Q: The target is a PORR domain-containing protein from Arundo donax: MFKAALWAVWCMGPDNISAKLDFLKTTFGCSEAEMALVVSKAPQILRISEGKLSRTVKYLTVELGLKPQYIAYRPALLSYSMQRRLMPRHYVIKVLKAKGLVKEDIDFYNVVCSTEKRFKVKFLDRYKESVPGLADSYVTACSGQMPHEIQL

The starting design is an 80-residue minibinder: SNYEDILLLMAVLLIILKKSPNPRMKELYEILKRKYKKFVKAYFNGDDDDVDEELVEQVESFLAKVLVVLHDDDDDDDDD

Predicted complex (target, then binder):
């Protein structure tokens, strides 16, 4: 409903929005014009707490080795669940890379943005015989548990 | 929601445009500010089911123009 949307944005207030813009500008090292573009691609990131944004950015940069500019161009990455989407799909790609089944330069954004059905077909079903138990490990990872049944 | 996304982008662009000393940006700020006031007025005076979808579409189109102008101004400054 439009009224509920206006109320939600109005309750954030200009100071809160400005503070979050400053946080994002510092995080990505970008200009005001670049921040306008980032927000236009994924306005929903303004509704995510700074704590959660910080944790997700740290995971993407430290664990995945993604550059801040890569993330700024693809800001929807910050809106995905770390436990149910980012970490489980990263695990699957790590296993497949370790076995030489996918390219080292595979684009992680495309992996994350795939629907659950498309991801399962492309990365689990395709390699069912090559990596037995990978689908079960993926389901385990999505539940927040450590998948340690697959030998690298 | 789509409405929250539009309103968040409007708020961001108002903040950015207000800071700029560029007369072209100041003109865009005043236009966007008037459009924002229309949404606020509609909130206090209207039924939820009576939202002006034509105004929403006009705003979406205008936001796209502002983004283009911001991008072109940033590139021109870098070249000069």
């Amino acid at each position: 409903m439009f009224k509920a949307a206006l109320w939600a944005v109005w309750c954030m207030g200009p100071d809160n929005i400005s503070a979050k813009l400053d946080f994002l500008k510092t995080t990505f090292g970008c200009s005001e014009a670049e921040m306008a573009l980032v927000v236009s691609k994924a306005p929903q990131i303004l509704r995510i707490s700074e704590g959660k944004l910080s944790r997700t950015v740290k995971y993407l940069t430290v664990e995945l080795g993604l550059k801040p500019q890569y993330i700024a161009y693809r800001p929807a990455l910050l809106s995905y669940s770390m436990q149910r989407r980012l970490m489980p799909r990263h695990y699957v790609i790590k296993v497949l890379k370790a076995k030489g089944l996918v390219k080292e330069d595979i684009d992680f954004y495309n992996v994350v943005c795939s629907t659950e059905k498309r991801f399962k077909v492309k990365f689990l079903d395709r390699y069912k015989e090559s990596v037995p138990g990978l689908a079960d490990s993926y389901v385990t990872a999505c539940s927040g548990q450590m998948p340690h049944e697959i030998q690298l | 929601s789509n409405y929250e996304d539009i309103l968040l982008l409007m708020a961001v662009l108002l903040i950015i445009l207000k800071k700029s000393p560029n007369p072209r940006m100041k003109e865009l700020y005043e236009i966007l500010k008037r459009k924002y006031k229309k949404f606020v007025k509609a909130y206090f005076n209207g039924d939820d089911d009576d939202v002006d979808e034509e105004l929403v579409e006009q705003v979406e189109s205008f936001l796209a123009k502002v983004l283009v102008v911001l991008h072109d101004d940033d590139d021109d400054d870098d070249d000069d």

Where do they meet?

A: The binder's first helix lies across a largely helical site between target Phe2 and Arg47, with a greasy middle and charged edges. All structures and binding effects here are computed, not measured. Each round is compared with the parent sequence, the best design so far.

Q: Binder loop residue Asp48 touches target Lys3 and hydrogen-bonds to its backbone. Does D48L reduce affinity?

A: Yes, predicted affinity falls sharply. No reliable binding mode emerges, perhaps because leucine's side chain cannot make that bond.

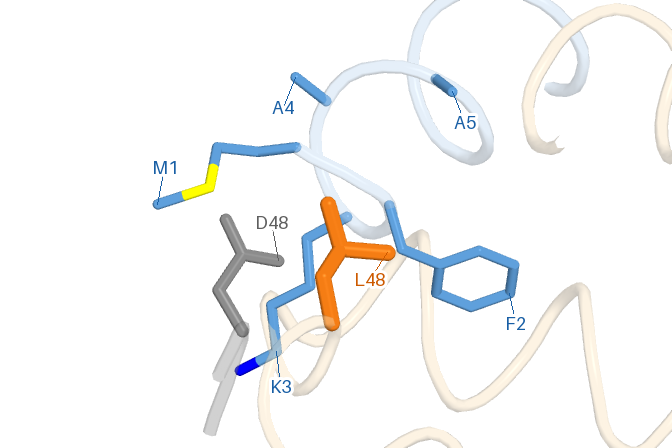
D48L overlaid on the parent's pose near target Phe2 and Lys3, with the old side chain gray, the new orange and the target blue. Throughout, dashed lines are the polar contacts of just the one model drawn; the text counts only contacts that most of the models share.

Q: Val12, in the binder's first helix, contacts target Leu21 and Val39. Is V12I a gain or a loss?

A: A large predicted loss. The binder's placement becomes uncertain, suggesting little room for an extra carbon.

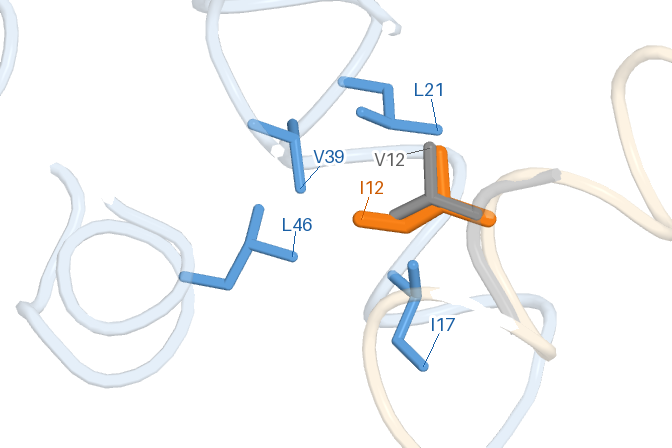
V12I overlaid on the parent's pose near target Leu21 and Val39.

Q: Binder loop residue Asp49 grazes target Met1. Does D49A bind less or more avidly than the parent sequence?

A: Less avidly, as modelled. Alanine has no lasting target contact, but so faint an interaction hardly explains the drop.

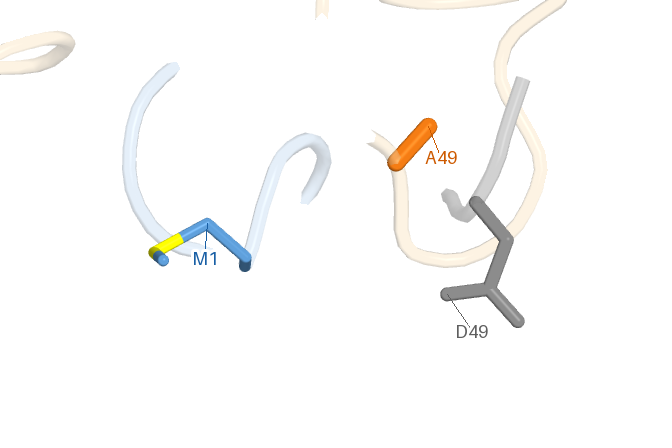
D49A beside target Met1.

Q: Binder Ser1 brushes target Ala5 and Arg47, Lys19 pairs with target Glu32, and Leu67 meets target Ala36 and Ser40. How would you classify S1N/K19E/L67F?

A: Strongly detrimental in prediction, with no dependable complex. Glu19 might repel target Glu32, though any of these swaps could contribute.

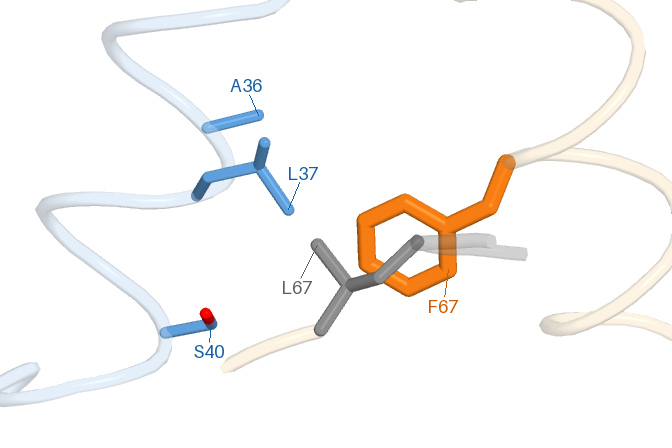
L67F near target Ala36, Leu37 and Ser40.

Q: Binder Leu7, in the first helix, nestles among target Phe2, Ala5, Leu6 and Val9. Does L7E lower affinity?

A: Yes, computed affinity drops steeply. The docking is unresolved, probably because burying a charge in this greasy patch is costly.

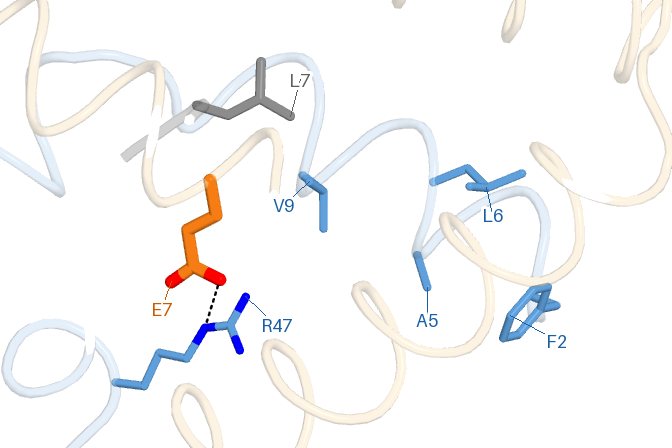
L7E near target Phe2, Ala5, Leu6 and Val9.

Q: Besides that leucine, binder Glu4 touches target Ala5 and salt-bridges Arg47, while Tyr43 meets target Lys3 and Leu6. Is E4D/L7F/Y43R a gain or a loss?

A: A heavy predicted loss, without a credible pose. A shorter acid, a bulkier ring or a new charge could each be responsible.

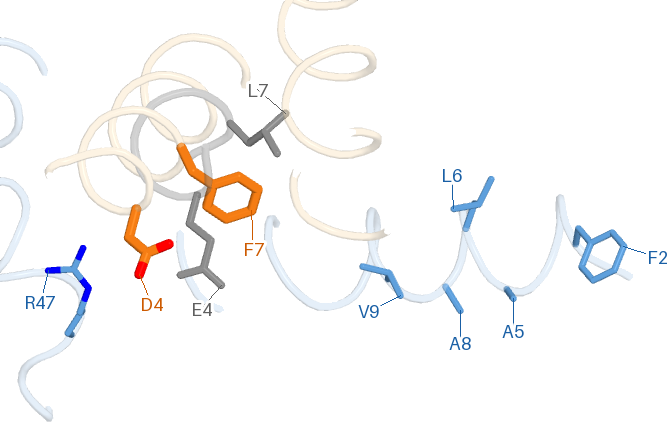
L7F and E4D near target Phe2, Leu6, Val9 and Arg47.

Q: Binder Leu9 touches target Ser40, and Ile16 touches target Glu32 and Ala36. With Tyr43 also replaced, is L9Y/I16F/Y43V less or more avid?

A: Less avid, by prediction. Tyr9 adds target Val39 and Phe16 adds target Leu21 and Met35, but Val43 disengages and binder Phe39 loses target Phe2. Those losses may outweigh the gains.

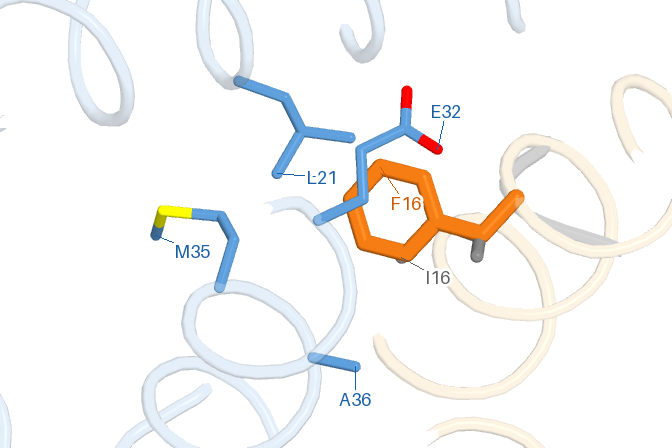
I16F among target Leu21, Glu32, Met35 and Ala36.

Q: Binder Lys19 pairs with target Glu32, Asp49 skims target Met1, and Asp74, in the fourth helix, touches target Ala33. How does K19R/D49S/D74E rate?

A: Enhancing, as computed, and it becomes the parent sequence. Arg19 bridges target Asp22 and Glu32 and hydrogen-bonds to Ser18, despite nearby Lys25. Glu74 hydrogen-bonds to target Ser31 and the Ala33 backbone, while Ser49 makes no stable contact. Longer polar side chains plausibly help, but the credit cannot be divided.

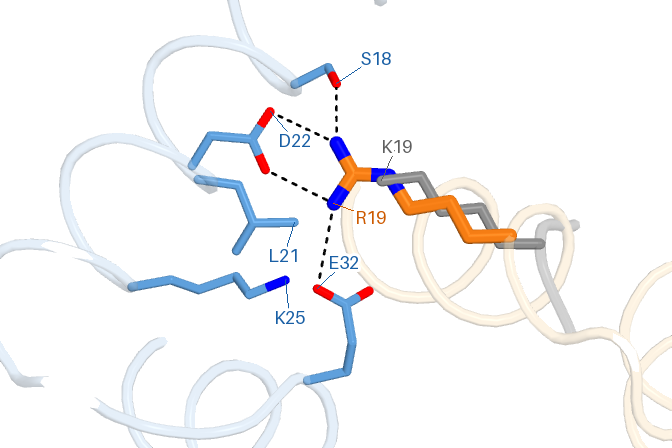
K19R near target Ser18, Asp22, Lys25 and Glu32.

Q: Binder Arg19 holds that network, Asp5 touches target Pro43 and pairs with Arg47, and Phe44 grazes target Leu6. Does D5E/R19Q/F44K reduce affinity?

A: Yes, modelled affinity falls greatly, and no clear pose remains. Glutamine cannot form arginine's salt bridges, which may be part of the cause.

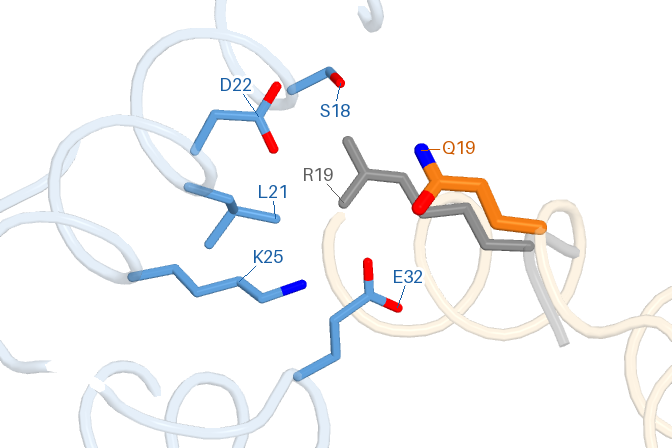
R19Q near target Ser18, Asp22 and Glu32.

Q: Binder Leu9 now contacts target Val39 and Ser40, while Phe44 and His71 skim target Leu6 and Ala33, respectively. Is L9T/F44R/H71W a gain or a loss?

A: A large predicted loss. Trp71 rests against target Ala33 and Glu34, and Arg44 brushes target Phe2. However, Thr9 keeps only Ser40, and binder Leu8 loses target Met12 and Arg47, suggesting a loosened first helix.

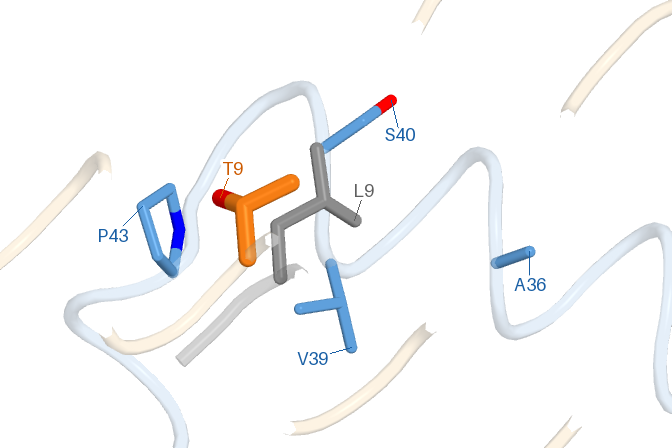
L9T near target Val39, Ser40 and Pro43.

Q: Binder Glu4 pairs with target Arg47, Arg19 with target Asp22 and Glu32, and Leu67 meets target Ala36 and Ser40. Is E4D/R19L/L67V less or more avid?

A: Far less avid, in prediction, with no trustworthy placement. Leucine at 19 forfeits the salt bridges, but shortening the other side chains may matter too.

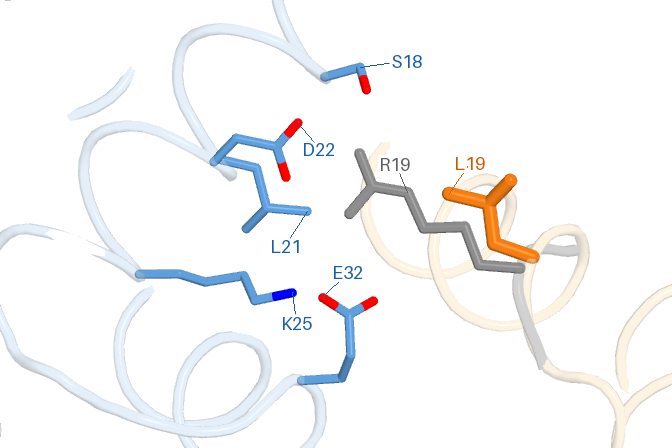
R19L overlaid on the parent's pose near target Ser18, Asp22 and Glu32.

Q: In this parent sequence, Tyr43 of the binder's third helix leans on target Phe2. How would you classify Y43F?

A: About neutral, as modelled, so the parent stays. Phe43 finds no consistent partner and binder Val40 loses target Leu6, suggesting these contacts matter little here.

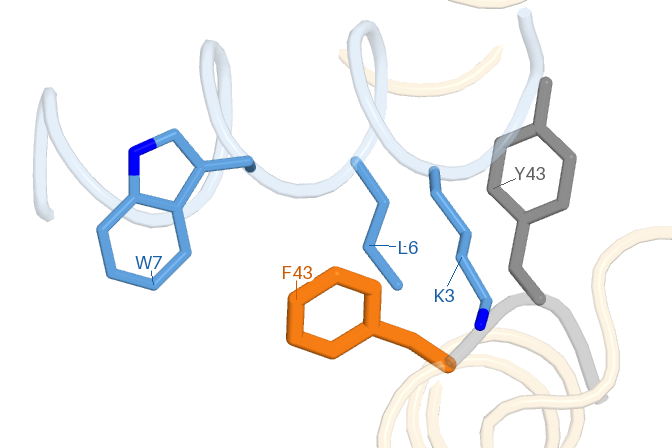
Y43F near target Lys3, Leu6 and Trp7, with the old binder overlaid on the new pose.

Q: Binder Ile16, in the first helix, touches target Glu32 and Ala36. Does I16M weaken affinity?

A: Yes, predicted affinity decreases. Methionine also reaches target Leu21 and Met35, while binder Ile15 trades target Ser18 for Pro14. As with Phe16, wider contact brings no evident benefit; compact isoleucine may fit better.

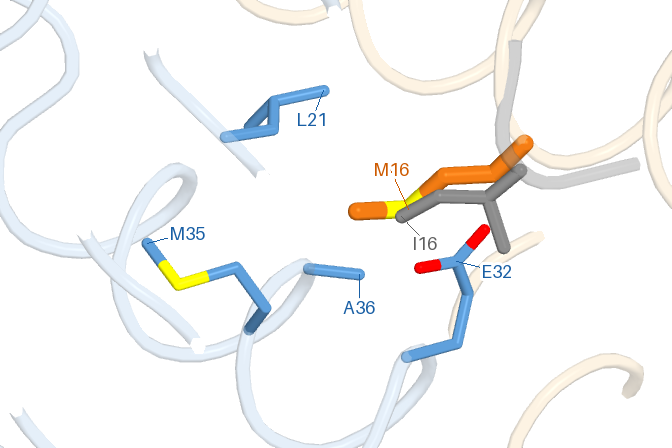
I16M among target Leu21, Glu32, Met35 and Ala36.

Q: Binder Val12 still sits against target Leu21 and Val39. Is V12E a gain or a loss?

A: A severe predicted loss. No convincing complex forms, probably because glutamate is too long and too polar for this spot.

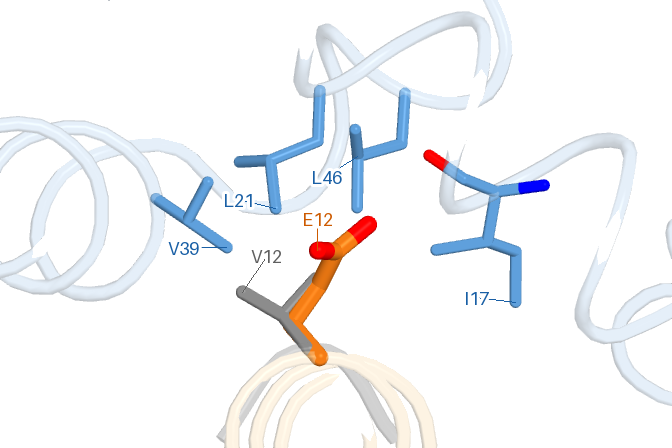
V12E overlaid on the parent's pose near target Leu21 and Val39.

Q: At the same position, against the same partners, is V12A less or more avid?

A: More avid, as computed, and it becomes the parent sequence. Ala12 keeps only target Leu21, but binder Ile15 gains target Pro14, and Ile16 trades target Glu32 for Met35. A smaller side chain may let the helix settle in, consistent with the isoleucine and glutamate results.

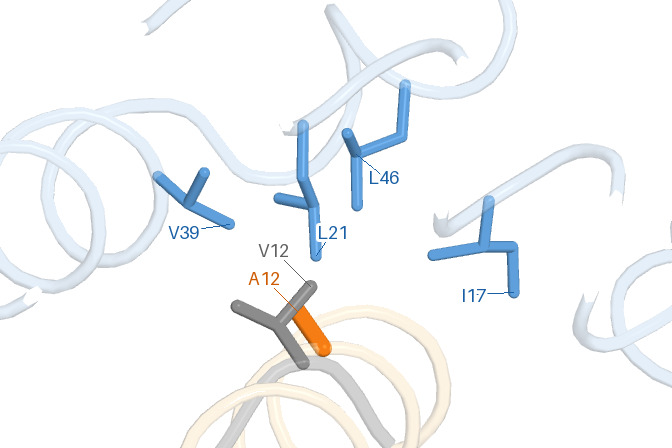
V12A near target Ile17, Leu21, Val39 and Leu46.

Q: Binder Glu74 touches target Ala33 and hydrogen-bonds to Ser31 and the backbone of Glu32 and Ala33. How does E74R rate?

A: Roughly neutral in prediction, so Glu74 stays. Arginine keeps the Ala33 contact without the hydrogen bonds, which suggests they contribute little.

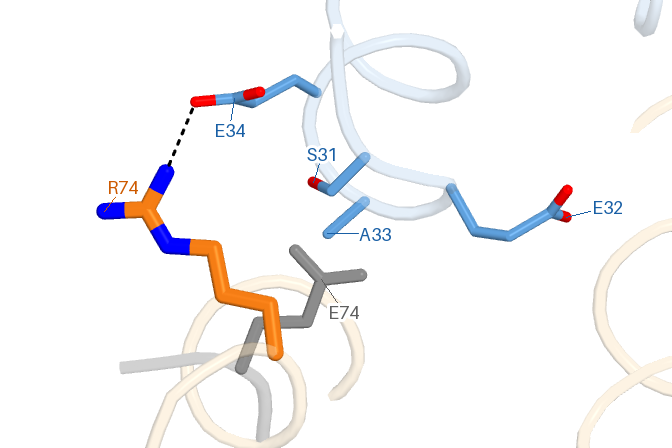
E74R near target Ser31, Glu32 and Ala33.

Q: With Ala12 in place, binder Tyr43 contacts target Lys3 and Leu6. Does Y43F reduce affinity now?

A: No, predicted affinity increases, and the swap is kept. The pose shifts: Phe43 lies against target Trp10, Pro14 and Ile17, a nonpolar patch that plausibly suits a ring without a hydroxyl. Binder Leu13 gains target Ala36, while Asp5 and Leu8 lose target Pro43. The same swap was neutral with Val12, so its benefit appears to depend on Ala12.

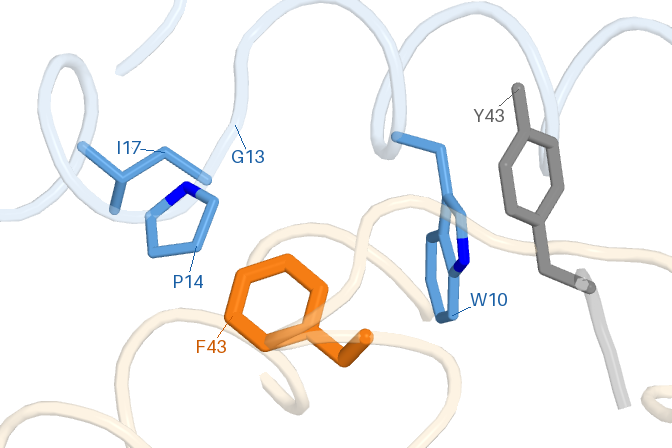
Y43F near target Trp10, Pro14 and Ile17, with the old binder overlaid on the new pose.

Q: Which design is best overall?

A: The one carrying V12A/K19R/Y43F/D49S/D74E, with a confidently modelled interface and far better predicted binding than the start: SNYEDILLLMAALLIILKRSPNPRMKELYEILKRKYKKFVKAFFNGDDSDVDEELVEQVESFLAKVLVVLHDDEDDDDDD

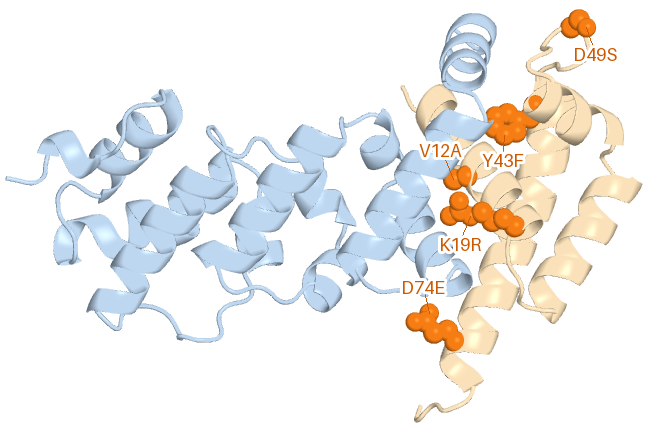
The final complex, with the target pale blue, the binder pale orange and the changed side chains as orange spheres.

Q: What does this target want from a binder?

A: The predictions favor a nonpolar face on the first helix: binder Leu7 against target Ala5, Leu6 and Val9, Leu8 against target Met12 and Leu46, and Leu9 against target Val39. They prefer small alanine at 12 beside target Leu21, with Ile15 and Ile16 close by. Given Ala12, they favor phenylalanine at 43 against target Trp10, Pro14 and Ile17.

At the edges, the best model has binder Glu4 and Asp5 pairing with target Arg47, and Arg19 with target Asp22 and Glu32, though no round isolates these positions. Binder position 74 accepts either charge.

The predictions disfavor glutamate at binder positions 7 and 12, extra bulk at 12, methionine at 16, leucine at 48 and alanine at 49. Fit appears to matter more than simply touching more of the target.